Editing a minibinder against a PhiE125 gp8 family phage protein

The target is a PhiE125 gp8 family phage protein from Paracoccaceae.

Target sequence: MRIITPPANLPVTVEQFARQRHVDDADAVLIGELLQAATSVVETATNRMIVPRRLTLGLPEGNWSRFWLPVAPVIGLADGAGTEIVTPFSEPWIARADAPDDTITVDVGYGTNDVVPAQLGQAILMLAMEWHEAGITVEETYTAPTLSFGFRRLVEQVRYRRPMVVA

Starting binder sequence: MKIKLFGFKLKGGEYVYFVIIKYDDPDYKPYAVAKVYYRGKDKKYSELLKTIYFDKKESKKVIKELKKIYKKYTKNPKKYEELLKELGL

A model of the two together, with the target as the first chain:
Amino acid sequence: MRIITPPANLPVTVEQFARQRHVDDADAVLIGELLQAATSVVETATNRMIVPRRLTLGLPEGNWSRFWLPVAPVIGLADGAGTEIVTPFSEPWIARADAPDDTITVDVGYGTNDVVPAQLGQAILMLAMEWHEAGITVEETYTAPTLSFGFRRLVEQVRYRRPMVVA
Amino acid sequence: MKIKLFGFKLKGGEYVYFVIIKYDDPDYKPYAVAKVYYRGKDKKYSELLKTIYFDKKESKKVIKELKKIYKKYTKNPKKYEELLKELGL
């Protein structure tokens, strides 16, 4: 099994946040919520799955030779031999011969033993700190502030750019 | 890029998050992406419920699809429709 158990902690922990800013015990729950929301924003902005997950995707019809996965990393097929996904941490793809007919179920994200690009954690922390300083809470609604140049630079450094759908 | 994040805290302590991004980069294939995340009570991690990559001409269809989801969690769906319009989709 390639991804068995999610990591025990968030990609950026409340402790890591606390090293940058003073944190009262009363704020720990709020900061954890901010860090989780910031993780989702960074996943979406970078087109990377940071939290390990299992996803089921539709496959395109036709006689293609390669299918490029829409997110990265893709560690492997859920029920596969562990070798079907080529370049899992860069531009992951699967050959038609190795793929199922209609749908594909894959494990994505960074597991316990994987090296996570530092820019992902930096971006999460930056957003969470900005939101905390602005007094933002995870209530019914909140809107992210205007993205800083620093945040956009971090995202561009690690963003997964899907080469194409099929070849 | 422009980002909208909005979320709903449910009675059971669950959360549903909507993350929508419009990209400004002409070299990046999707014009925009929408994701719906769910965090169960007492869970550390969110689950990814839905991802929609879409082009500009699909924007109205996708906004309607997102509304079908989030209208279940709010009595004021116009508020979130206005948030999505701020993206300029």

Every structure and binding outcome described here comes from a computed prediction, not a measurement.

1. Tyr17Val changes a residue in the binder's second strand whose ring rests against target Ala37 and Val138. The edit is predicted to render the binder far less potent at binding the target. Valine makes no stable target contact, and binder Tyr37 loses its hydrogen bond to target Glu43. A side chain this short probably cannot reach across the gap. The starting sequence remains the parent, the best design so far and the basis for the next edit.

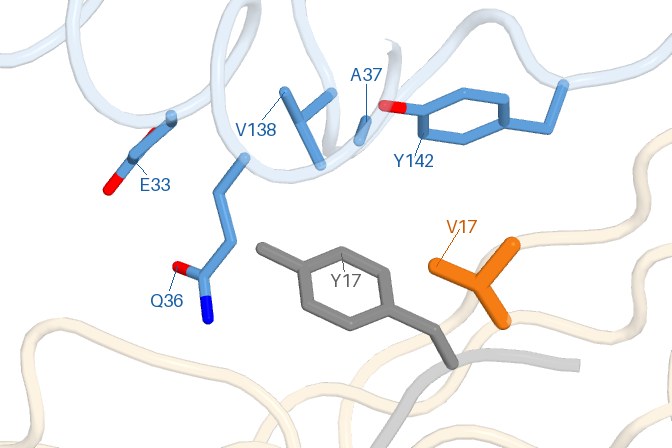
Tyr17Val is shown with the old side chain in gray, the new one in orange, and target Glu33, Gln36, Ala37, Val138 and Tyr142 in blue. Only one of the repeated predictions is pictured each time, with dashes for its possible hydrogen bonds; the text counts only contacts that most of the models share.

2. Tyr15Lys/Val33Thr alters the second and third strands, where binder Tyr15 lies against target Val138 and binder Val33 only grazes target Thr44. With both edits in place, the modelled binder appears to outbind the parent. Lys15 forms a salt bridge with target Glu33, and Thr33 settles against target Thr44. Charge pairing and a better fit beside a polar threonine may both help, but their effects cannot be separated. This design becomes the parent.

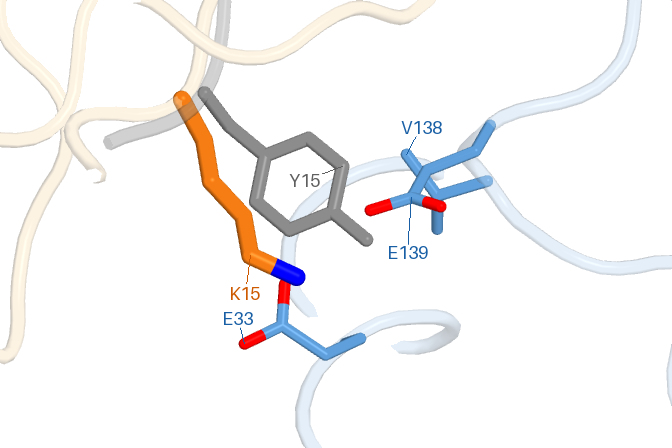
Tyr15Lys is shown with target Glu33, Val138 and Glu139.

3. Met1Ala/Tyr28His changes two binder loop residues. Met1 touches target Ala45 and Leu147, while Tyr28 hydrogen-bonds to target Asn47 and lies against target Arg159 and Arg161. Modelling suggests that the binder loses much of its affinity relative to the parent. It cannot be placed reliably on the target, so its new contacts are unknown. Both edits shrink side chains, and either may remove needed packing. The parent is kept.

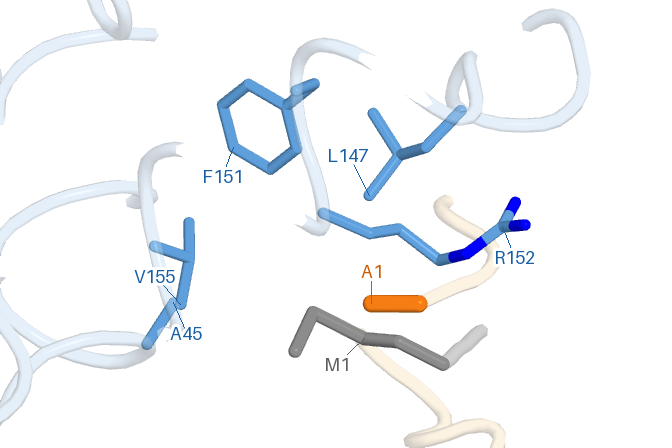
Met1Ala is shown with target Ala45, Leu147, Phe151, Arg152 and Val155.

4. Lys44Asp/Ser46His lies in the loop after the binder's third strand. Lys44 hydrogen-bonds to the backbone of target Ala8, and the backbones of Lys44 and Ser46 bond to target Gln36 and Arg53, respectively. In the prediction, the variant looks like a worse binder than the parent. His46 adds hydrogen bonds to target Ser40 and Arg53, but Asp44 merely brushes the target, and binder Tyr45 loses its bonds to the backbone of target Pro7 and Asn9. Aspartate cannot donate a hydrogen bond as lysine does, which may loosen the loop. Neither edit is retained.

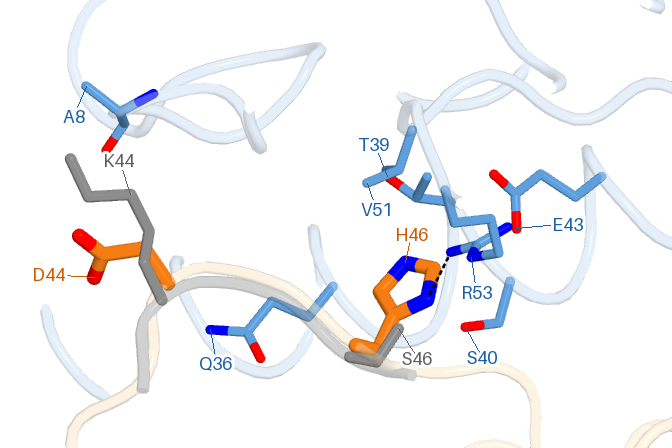
Lys44Asp/Ser46His is shown with target Ala8, Gln36, Thr39, Ser40, Glu43, Val51 and Arg53.

5. Lys9Phe/Arg39Phe replaces basic residues in the first and third strands that form salt bridges with target Glu139 and Glu33, respectively. With these edits in place, the target is predicted to be engaged far worse than by the parent. Phe9 touches target Glu139 and Phe39 touches target Gln36, but the salt bridges are gone, and binder Tyr37 trades its bond to target Glu43 for one to Thr44. Nonpolar rings probably suit this acidic patch poorly. The parent stands.

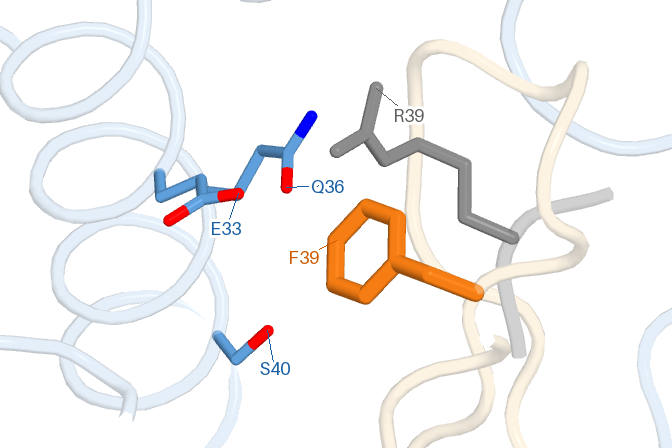
Arg39Phe is shown with target Glu33, Gln36 and Ser40.

6. Thr51Phe enlarges a fourth-strand residue that has no lasting contact with the target. The edit weakens predicted affinity. The ring reaches target Pro70 and Val71, and binder Tyr23 and Lys35 gain hydrogen bonds to the target. These contacts do not explain the decline, but they show that a larger interface need not be a better one. The edit is dropped.

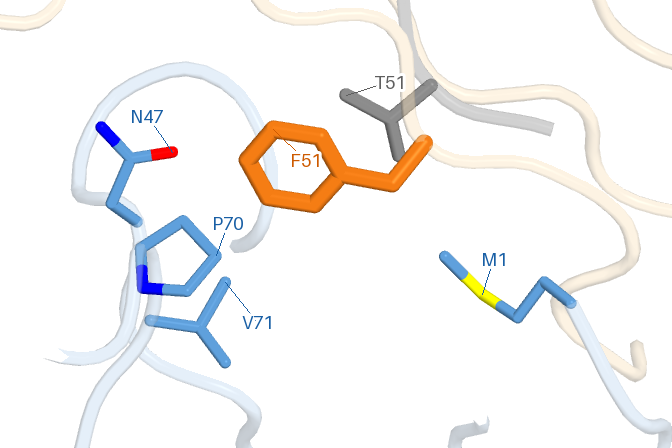
Thr51Phe is shown with target Met1, Asn47, Pro70 and Val71.

7. Ile21Val trims a second-strand residue that sits against Thr44 and Ala45 in a target helix. The edit is predicted to render the binder more potent at binding the target. Valine touches the same residues, so the contacts offer no clear explanation. It keeps the β-branched shape that suits a strand and may fit more easily against the helix. Val21 is carried forward in the new parent.

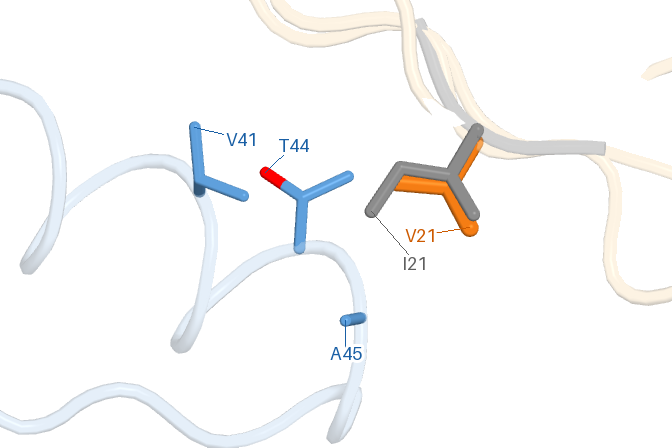
Ile21Val is shown with target Val41, Thr44 and Ala45.

8. Tyr23Phe/Thr33Ile removes hydroxyl groups near target Thr44. Binder Tyr23, in a loop, hydrogen-bonds to that residue's backbone and touches target Ala45, while binder Thr33 rests against Thr44. With the pair in place, the modelled binder appears to underperform the parent. It shifts on the target, Phe23 meets target Ala45 and Arg159 without the hydrogen bond, and Ile33 makes no stable contact. The missing tyrosine hydroxyl is a plausible cause, although the bulkier isoleucine may contribute. Both edits are discarded.

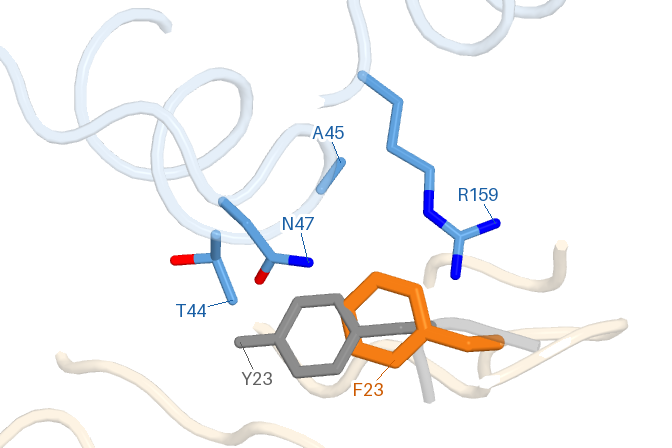
Tyr23Phe is shown with target Thr44, Ala45, Asn47 and Arg159, with the parent superimposed on the new pose.

9. Val19Met/Tyr23His changes the same tyrosine, bonded to the backbone of target Thr44, and a second-strand valine nestled against target Ser40, Val41 and Thr44. Modelling suggests a large loss of affinity relative to the parent. No dependable bound arrangement emerges. Methionine may crowd the target helix, and histidine may be too short to replace the tyrosine's bond, but neither edit is tested alone. The parent is unchanged.

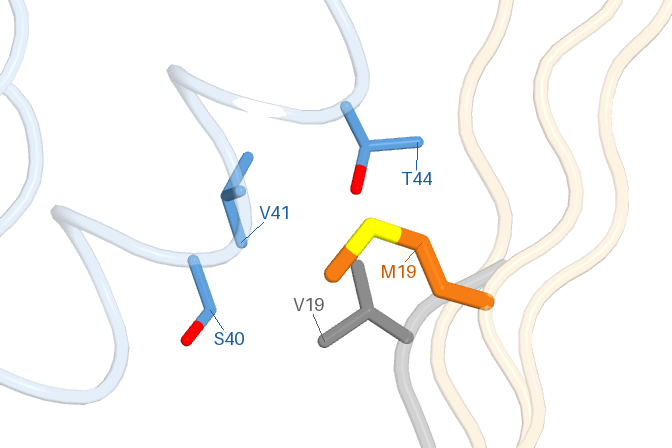
Val19Met is shown with target Ser40, Val41 and Thr44.

10. Lys9Ala/Leu48Arg replaces the lysine paired with target Glu139 and a fourth-strand leucine that touches target Met49 and Arg53. The computed variant looks like a far worse binder than the parent. Ala9 loses touch with the target, Arg48 retains only target Met49, and binder Tyr37 loses its bond to target Glu43. The cost may come from the missing salt bridge, from a positive charge placed near target Arg53, or from both. Neither edit is kept.

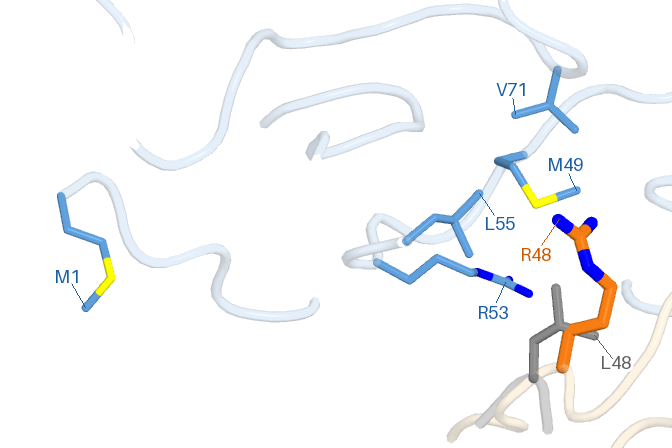
Leu48Arg is shown with target Met1, Met49, Arg53, Leu55 and Val71.

11. Tyr37His/Lys44Thr alters the third strand and the loop beyond it. Binder Tyr37 hydrogen-bonds to target Glu43 and the backbone of target Ser40, and binder Lys44 to the backbone of target Ala8. With these edits in place, the target is expected to be engaged much less well than by the parent. Both new residues only skim the surface, and binder Tyr45 and Ser46 lose bonds to target Pro7 and Arg53, respectively. The shorter side chains probably cannot span the distances involved. The parent is retained.

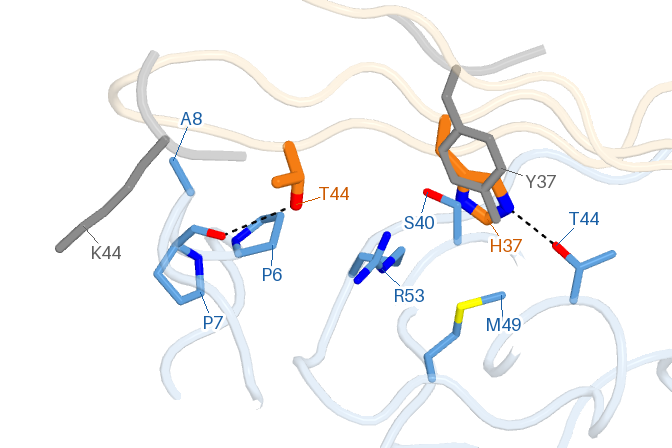
Tyr37His/Lys44Thr is shown with target Pro6, Pro7, Ala8, Ser40, Thr44, Met49 and Arg53.

12. Tyr17Arg/Lys44Arg replaces the tyrosine lying against target Val138 and the lysine bonded to the backbone of target Ala8. Together, the edits improve predicted affinity. Arg17 rests on target Ala37, while Arg44 keeps the Ala8 bond and adds one from its own backbone to target Gln36. Arginine may supply the reach that valine lacks at position 17, and the long hydrogen-bond donor that aspartate and threonine lack at position 44. Neither edit can be credited alone, and both pass into the new parent.

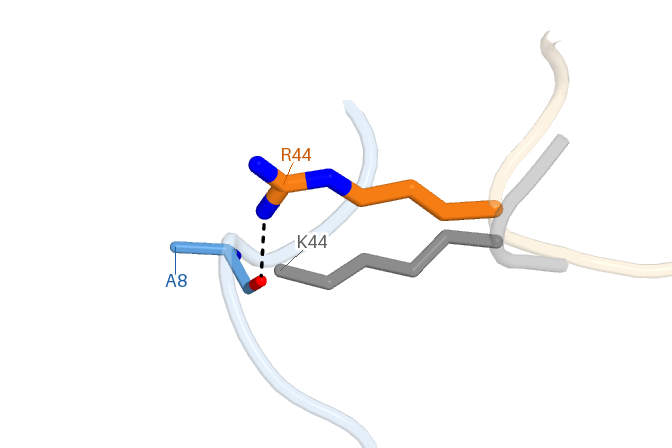
Lys44Arg is shown with target Ala8.

13. Phe6Gln changes a first-strand residue whose ring lies against target Tyr142. The edit is predicted to render the binder far less potent than the parent. Glutamine finds no stable partner, the binder shifts, and binder Met1 and Lys35 lose contact with target Val155 and Met49, respectively. Aromatic packing probably helps hold this strand against the target loop, a role that a flexible amide fills poorly. Phe6 stays.

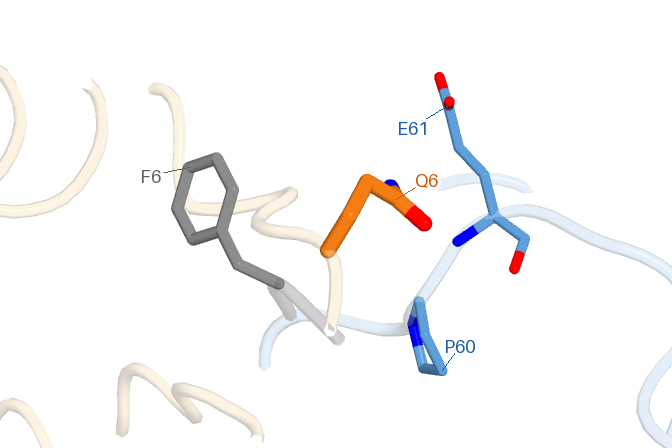
Phe6Gln is shown with target Pro60 and Glu61, with the parent superimposed on the new pose.

14. Lys79Ser shortens a binder loop residue that makes no persistent contact with the target. With serine in place, the modelled binder appears to underperform the parent by a wide margin. Ser79 likewise has no stable target partner, and the only contact change is added packing of binder Arg44 against target Ala8. The contacts do not account for this result, and the edit is dropped.

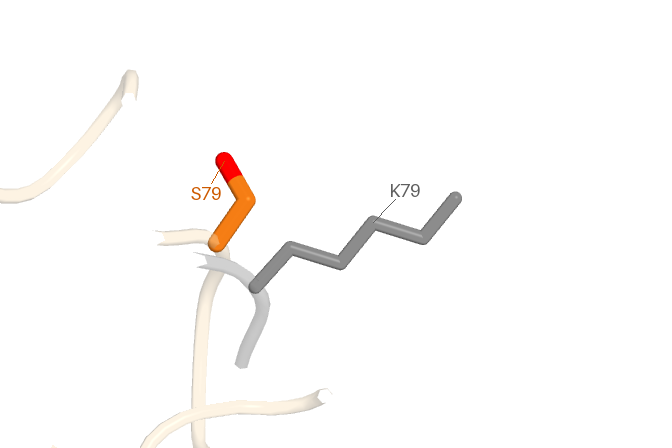
Lys79Ser is shown with no target residue near enough to be drawn.

15. Tyr37Arg replaces the third-strand tyrosine that lies against target Ser40 and Arg53 and hydrogen-bonds to target Glu43 and the Ser40 backbone. Modelling suggests that the binder loses much of its affinity for the target. No reliable placement is found, so no new contacts can be assigned. Arginine could in principle pair with Glu43, but it lacks the ring and may be repelled by target Arg53. Together with design 11, this suggests that the site favors tyrosine's combination of ring, reach and hydroxyl. The parent is kept.

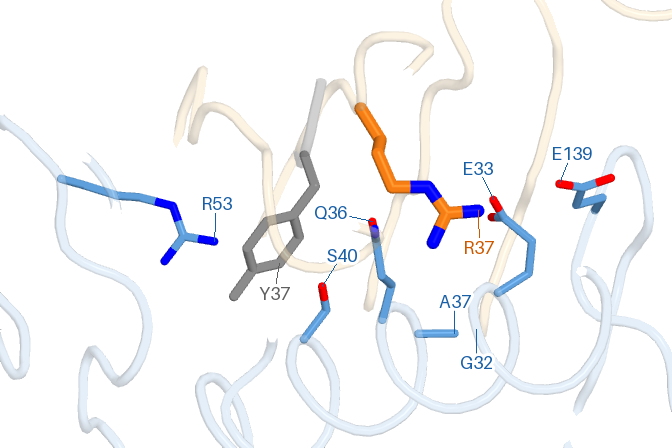
Tyr37Arg is shown superimposed on the parent's pose, with target Gly32, Glu33, Gln36, Ala37, Ser40, Arg53 and Glu139.

The best design overall is design 12, which carries Tyr15Lys/Tyr17Arg/Ile21Val/Val33Thr/Lys44Arg. It is predicted to bind far better than the starting sequence, and its interface is modelled with confidence.

Final binder sequence: MKIKLFGFKLKGGEKVRFVIVKYDDPDYKPYATAKVYYRGKDKRYSELLKTIYFDKKESKKVIKELKKIYKKYTKNPKKYEELLKELGL

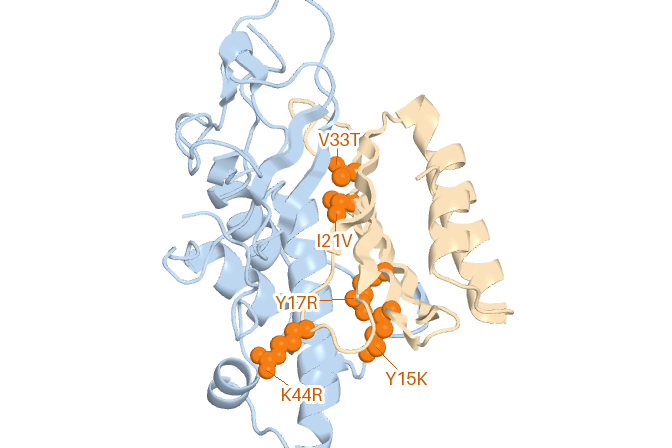
The final complex is shown with the target in pale blue, the binder in pale orange, and side chains that differ from the start as orange spheres.

The predictions favor a binder that lays its strands across the target helix containing Ser40, Val41, Thr44 and Ala45. On the binder, this means compact valines at positions 19 and 21, threonine at 33, a long side chain at 17, and tyrosines at 23 and 37 that both pack and hydrogen-bond. Along the first strand, binder Phe6 meets target Tyr142, while binder Leu5 and Gly7 make backbone bonds to the same target loop. Binder Met1, Ile3 and Leu5 cover nonpolar target surface that includes Val41, Trp131 and Leu147.

Around this core, the predictions favor basic residues at binder positions 9, 15 and 39, facing target Glu33, Glu139 and Glu140. They also favor a long, basic hydrogen-bond donor at binder position 44, beside Tyr45, and leucine at 48 against target Met49. Several of these preferences rest on paired edits or on contacts alone and are therefore less certain. The single edits argue against valine at binder position 17, replacing the rings at 6 or 37 with flexible polar side chains, adding a ring at 51, and assuming that a residue outside the interface, such as Lys79, is free to change.